# Designing a minibinder for a DUF1828 protein

The target is a DUF1828 domain-containing protein from Lactobacillus amylovorus.

Target sequence: MKDNVINAVFDFTHRINDDGNYRVSFEFRADTKDIDISIATKQYRSVIDILIENHKVSAYMHGQGVVNGQQIASLIWLLNEVDLFVNKVDQMLDKEKR

Starting binder: MDFKEFVEELARVARRYGINKFILKVEFLENGINLFIVRFRAPGHPEIYILIFIDRDLERVAKRFERELRKLIRRLGIPPLP

Predicted structure:
């Protein structure tokens, strides 16, 4: 139960990668179980970083130079997916406290 | 093997040789193939060692990790924990 978060991370990053518009990776620290998720454009410009540590999840969005409607639509999709993921992880972490 | 079980297996194998701190990085390549990068320090050695695997099968990566780690540990002269 406590490690269901890592499966959720893998599923989320796989889903973002399957969309095809972003480069996605994550790092897991075995001793602390801290997780860093990095989402970037295909040109390797950071878009969002998500950090899971100390039983908390947080997301940081980097400034973006958006040039067309397709890029805007893709970014809106990503922000919605991140919001869903963050809420899911928050619930998982709250369940662990019980 | 799901991803949680995969990570637990890497940790179990590493602990056998006194390695309790490692960083696993996962990058997604094209066609469902994943890049796995495991970084760690070995007991008594200041250097950071890196093992890299490219596969779609988590179980194969875990088995290759054990094999390659054992080879590295042997070359470094580190006895396994009792």
């Amino acid at each position: 139960m406590k490690d269901n978060v890592i499966n959720a991370v893998f599923d989320f990053t796989h889903r973002i990668n399957d969309d095809g518009n972003y480069r996605v990776s994550f790092e897991f620290r075995a001793d602390t179980k801290d997780i860093d998720i990095s989402i970037a454009t295909k040109q390797y410009r950071s878009v969002i970083d998500i950090l899971i540590e100390n039983h908390k999840v947080s997301a940081y969005m980097h400034g973006q130079g958006v040039v067309n409607g397709q890029q805007i639509a893709s970014l809106i999709w990503l922000l919605n997916e991140v919001d869903l993921f963050v809420n899911k992880v928050d619930q998982m972490l709250d369940k662990e406290k019980r | 093997m799901d991803f949680k079980e995969f990570v637990e297996e890497l940790a179990r194998v590493a602990r056998r040789y006194g390695i309790n701190k490692f960083i696993l990085k996962v990058e997604f390549l094209e066609n469902g193939i994943n890049l796995f990068i495991v970084r760690f320090r070995a007991p008594g050695h200041p250097e950071i060692y890196i093992l890299i695997f490219i596969d779609r099968d988590l179980e194969r990566v875990a088995k290759r990790f054990e094999r390659e780690l054992r080879k590295l540990i042997r070359r470094l002269g580190i006895p396994p924990l009792p």

All structures and all shifts in binding described here are computed, and none has been checked by measurement.

## The binder's first helix and neighbouring sheet

What happens if the starting binder, our initial reference, changes Phe3 to Trp and Ile23 to Asp?

Prediction: Computed binding falls sharply. Trp3 still meets target Phe10 and Phe26 but loses Ile6. Ile23 lay against target Glu27 and Arg29; Asp23 forms a salt bridge with the arginine but sits near the glutamate's like charge. Either change could be responsible.

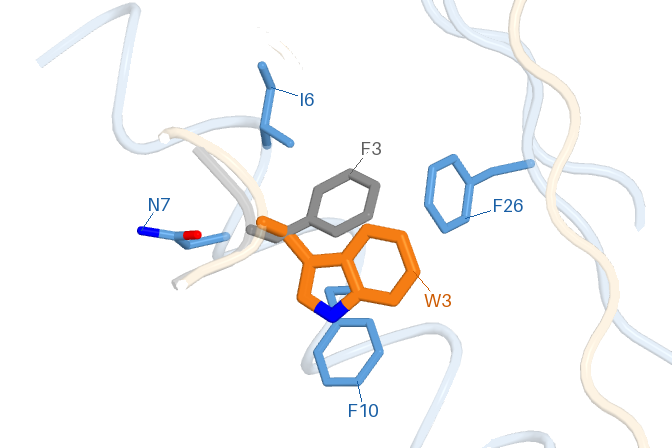
Phe3 to Trp near target Ile6, Asn7, Phe10 and Phe26, with the old side chain gray, the new one orange and target residues blue. Here and below, any dashes link polar atoms that lie close in one sampled model; the discussion ignores those that don't recur across predictions.

How about Phe3 to Gln with Lys25 to Ala?

Prediction: The modelled interaction gets much weaker. Polar Gln3 gives up target Ile6 and Phe26, resting on Asn7 and Phe10. Ala25 still touches target Glu27 but offers no opposite charge. Both losses may matter.

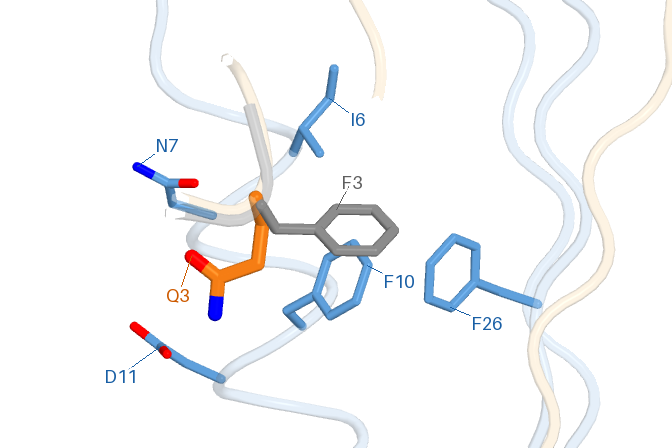
Phe3 to Gln near target Ile6, Asn7, Phe10 and Phe26.

What does changing Phe22 to Met do in the binder loop?

Prediction: It is predicted to impair binding. Both residues touch target Ala30 and share a backbone hydrogen bond with it, so the contacts leave the decline unexplained.

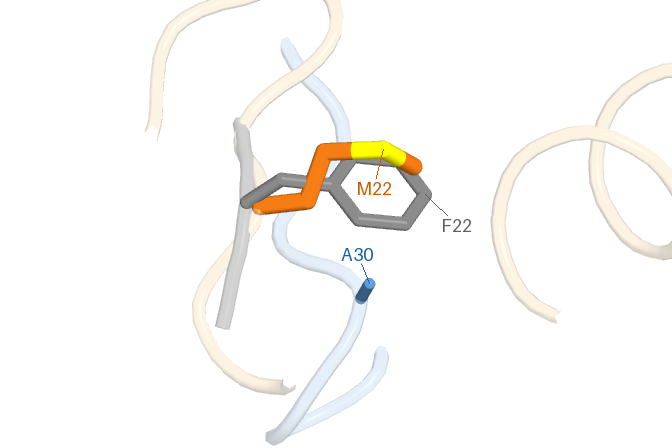
Phe22 to Met beside target Ala30.

What follows from Phe3 to Trp together with Lys4 to Glu?

Prediction: Computed binding goes down. Trp3 again misses target Ile6, and also loses its backbone hydrogen bond to Asn7. Glu4 leaves target Asp3 and Ile6 to hydrogen-bond with Asn4. Tryptophan may be too bulky here, though it is never tested alone.

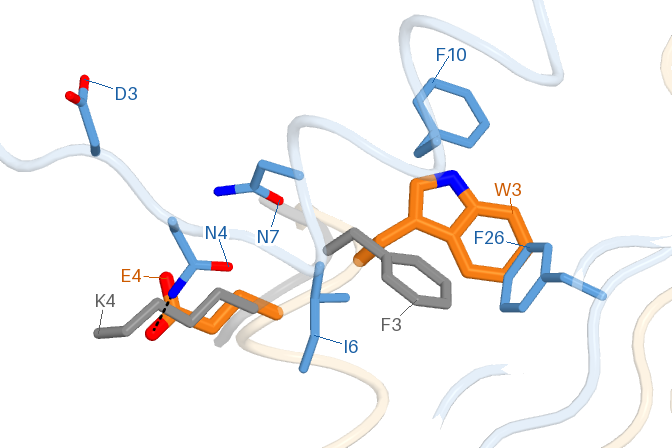
Lys4 to Glu and Phe3 to Trp near target Asp3, Asn4, Ile6 and Phe10.

What if the binder's first strand changes Lys25 to Leu?

Prediction: The change is predicted to be damaging. Leucine lies against target Glu27 as lysine did, but probably makes a poorer neighbour for an acid because it lacks positive charge.

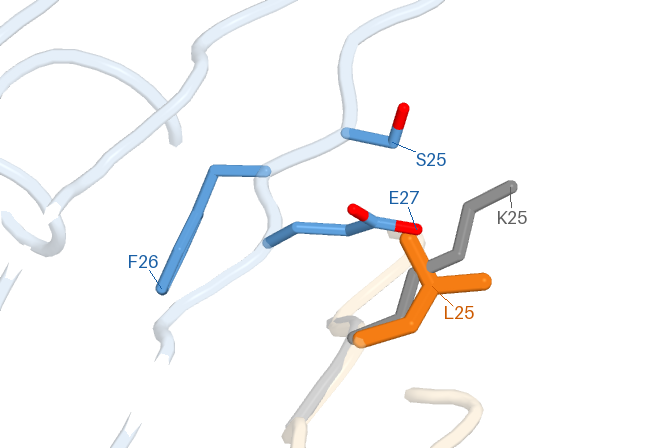
Lys25 to Leu beside target Ser25, Phe26 and Glu27.

How does the binder fare with Asp2 to Ala and Arg39 to Leu?

Prediction: Computed binding drops steeply. Asp2's hydrogen bond to target Asn7 and Arg39's salt bridge with target Glu27 vanish, and neither nonpolar replacement finds a lasting contact. Binder Phe3 also loses its backbone bond to Asn7.

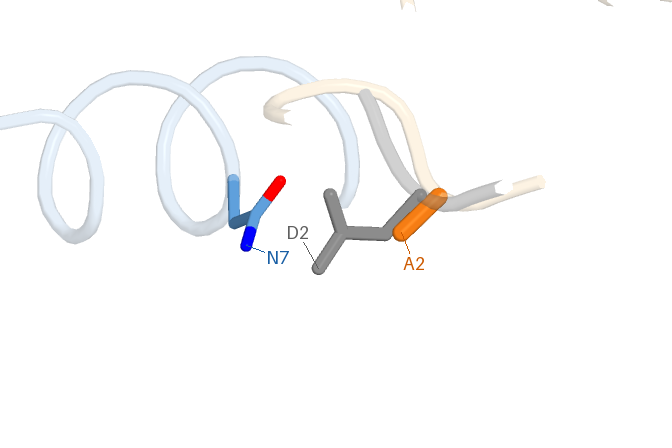
Asp2 to Ala near target Asn7.

What about Phe3 to Leu alone?

Prediction: The modelled interaction weakens. Leucine keeps the contacts with target Ile6, Asn7, Phe10 and Phe26, so these offer no explanation; its branched shape may fit less closely.

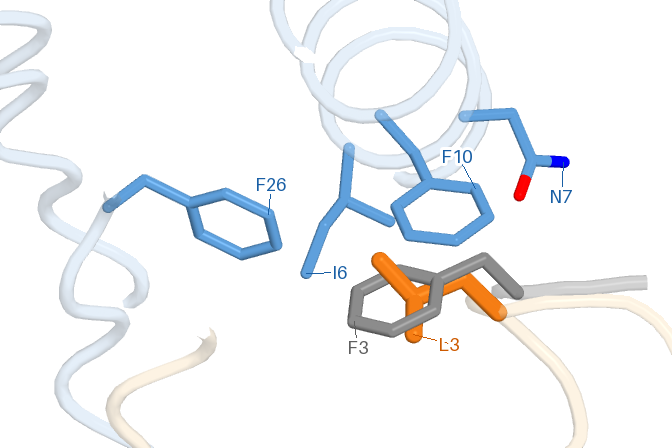
Phe3 to Leu among target Ile6, Asn7, Phe10 and Phe26.

## The paired strands and their surroundings

What happens on changing binder Phe28 to Met?

Prediction: It is predicted to improve binding, and this design becomes the reference. Methionine keeps the ring's contacts with target Phe10, Thr13, His14, Asn17, Val24 and Phe26, adding a backbone hydrogen bond with Val24. Binder Leu29 and Asn34 gain hydrogen bonds to target Asn17 and His14, respectively. The flexible side chain may let the strands settle closer together.

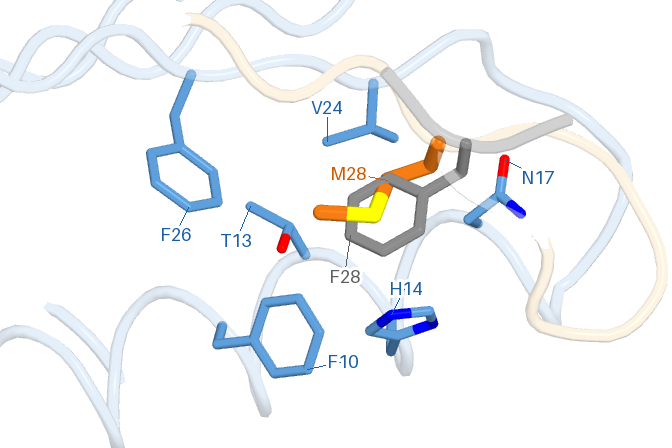
Phe28 to Met among target Phe10, Thr13, His14, Asn17, Val24 and Phe26.

With Met28 in place, what does Asn34 to Arg do?

Prediction: Computed binding goes down. Arginine, on the binder's second strand, retains the hydrogen bond to target His14 and also reaches Phe10. No lost contact accounts for the result, though placing a charge beside that ring may be costly.

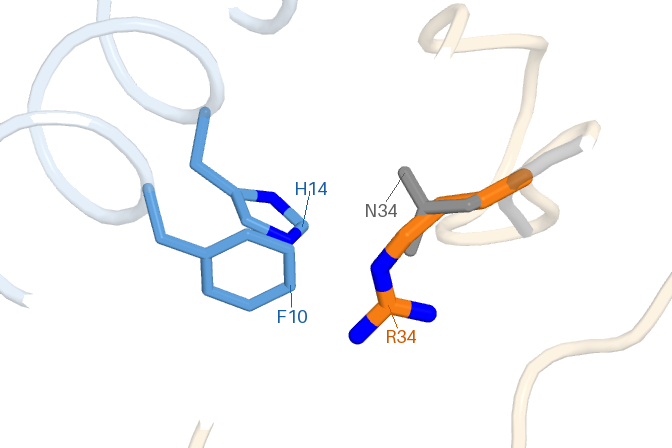
Asn34 to Arg near target Phe10 and His14.

What comes of Lys21 to Tyr with Leu24 to Phe?

Prediction: The pair is predicted to be highly damaging. Previously, Lys21 touched target Asp31 and Leu24 bonded backbone to backbone with target Phe28. The new complex cannot be modelled reliably, so its contacts cannot explain the loss.

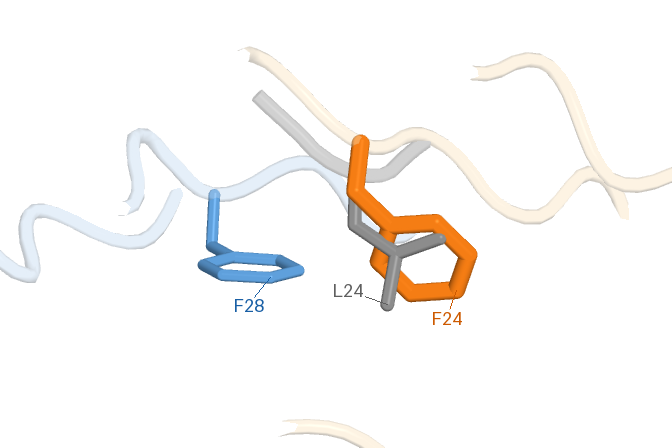
Leu24 to Phe near target Phe28.

And Lys4 to Gln with Lys21 to Arg?

Prediction: These changes are predicted to be tolerated, with no clear gain, and are not kept. Position 4 trades a salt bridge with target Asp3 for a hydrogen bond to Asn4, while Arg21 gains a salt bridge with target Asp31. The effects may offset each other.

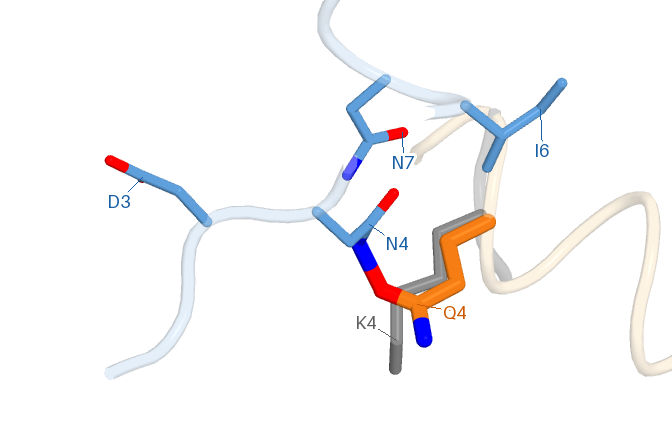
Lys4 to Gln near target Asp3, Asn4, Ile6 and Asn7.

How do Val26 to Thr and Leu29 to Glu affect the binder's strand?

Prediction: The modelled interaction gets weaker. Thr26 keeps its packing and backbone bond with target Phe26, and Glu29 its backbone bond to target Asn17. However, binder Met28 loses target Phe26, and Arg39 loses its salt bridge. Either more polar residue might unsettle the sheet.

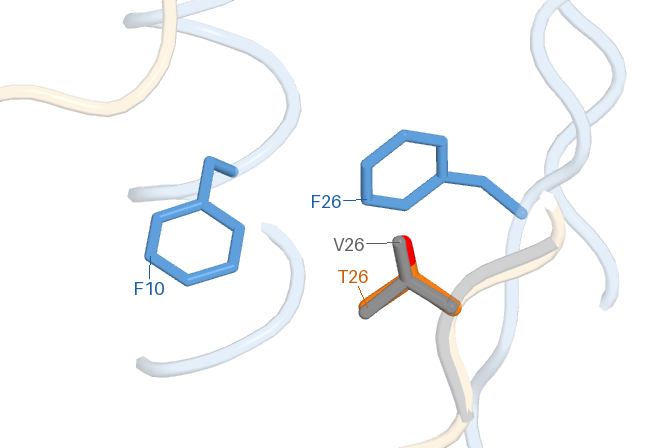
Val26 to Thr near target Phe10 and Phe26.

What about Val26 to Lys alone?

Prediction: It is predicted to impair binding severely. Lysine retains target Phe26 and reaches Phe10, but binder Met28 loses target Phe10, Thr13 and its backbone bond with Val24. A long, charged side chain probably crowds this nonpolar spot and displaces the methionine.

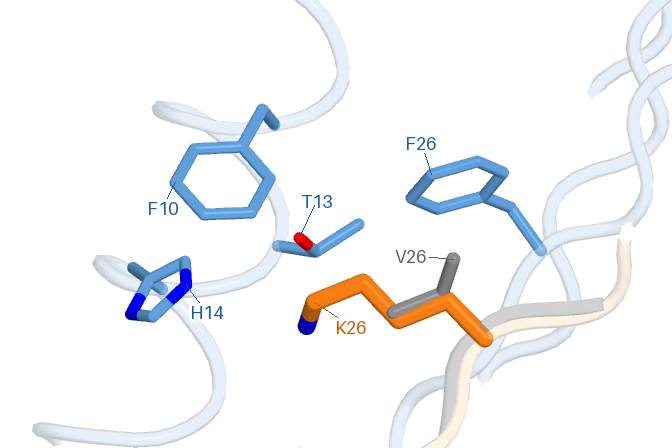
Val26 to Lys near target Phe10, Thr13, His14 and Phe26.

## The helix face and polar rim

What if the binder's first helix changes Phe3 to Met and Ala11 to Glu?

Prediction: Computed binding goes up, and both changes join Met28 in the reference. Met3 preserves the contacts with target Ile6, Asn7, Phe10 and Phe26. Where alanine had no lasting contact, Glu11 lies against target Phe28 and forms a salt bridge with Lys33. Binder Leu58 also reaches target Phe10. Neither change is tested alone, so the credit cannot be divided.

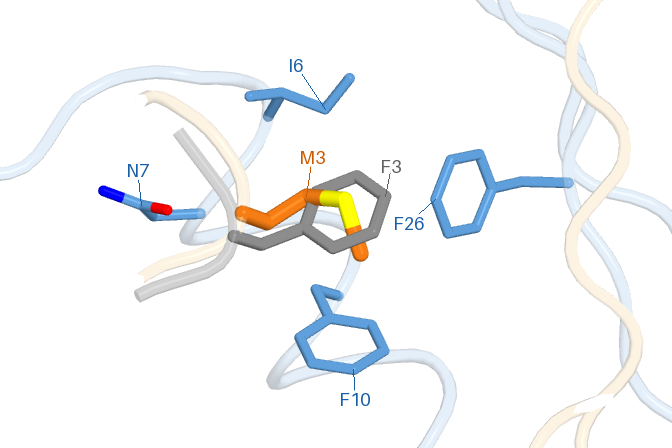
Phe3 to Met among target Ile6, Asn7, Phe10 and Phe26.

What does Asn20 to Tyr do in the binder loop?

Prediction: Computed binding stays about level, and the reference stands. Both residues only graze target Ala30 and Asp31, so the ring seems to add little. Binder Asn34 loses its bond to target His14 without evident cost.

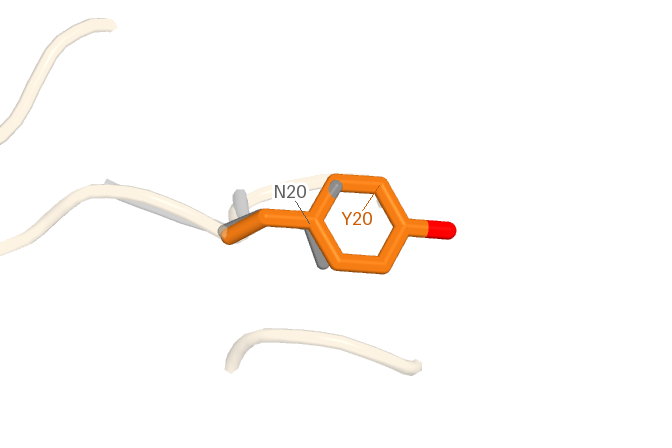
Asn20 to Tyr, with no target residue close enough to draw.

What happens with Lys25 to Arg?

Prediction: The change is predicted to be tolerated, and is not adopted. Arginine stays against target Glu27 and adds a salt bridge without a clear benefit. Given leucine's poorer showing, positive charge may matter more than which residue supplies it.

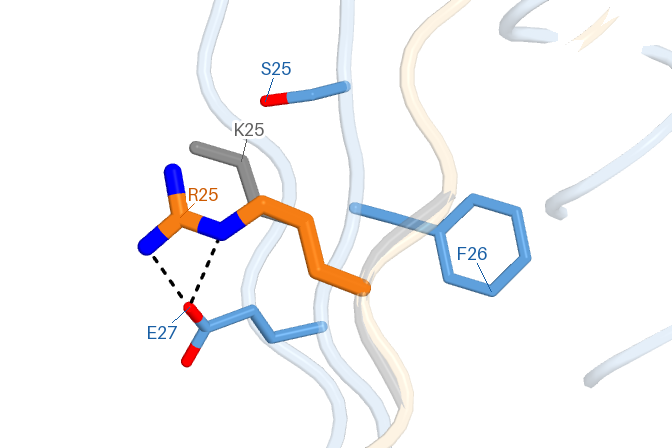
Lys25 to Arg beside target Ser25, Phe26 and Glu27.

## What this target wants

The best design carries Phe28 to Met, Phe3 to Met and Ala11 to Glu, and is predicted to bind better than the starting binder.

Final binder: MDMKEFVEELERVARRYGINKFILKVEMLENGINLFIVRFRAPGHPEIYILIFIDRDLERVAKRFERELRKLIRRLGIPPLP

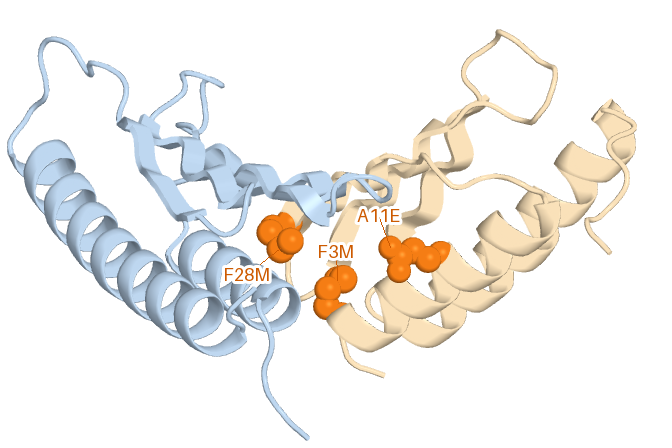
The final complex, with the target pale blue, the binder pale orange and side chains that differ from the start as orange spheres.

The predictions favor a binder strand whose backbone, at positions 22, 24, 26 and 28, pairs with target Ala30, Phe28, Phe26 and Val24. Around target Phe10 and Phe26, they favor nonpolar side chains: methionine at binder position 28, valine at 26, and phenylalanine or methionine at 3, where methionine is tested only alongside Glu11.

At the rim, the favored designs offer complementary polar groups: binder Arg39 and a positive residue at 25 for target Glu27, Glu11 for target Lys33, and Asp2 for target Asn7.

The predictions argue against lysine at binder position 26, leucine at 3 or 25, methionine at 22 and arginine at 34. Tryptophan or glutamine at 3, aspartate at 23, and aromatic rings at 21 and 24 also look unfavorable, though only paired changes support that. An extra contact or salt bridge does not by itself guarantee better computed binding.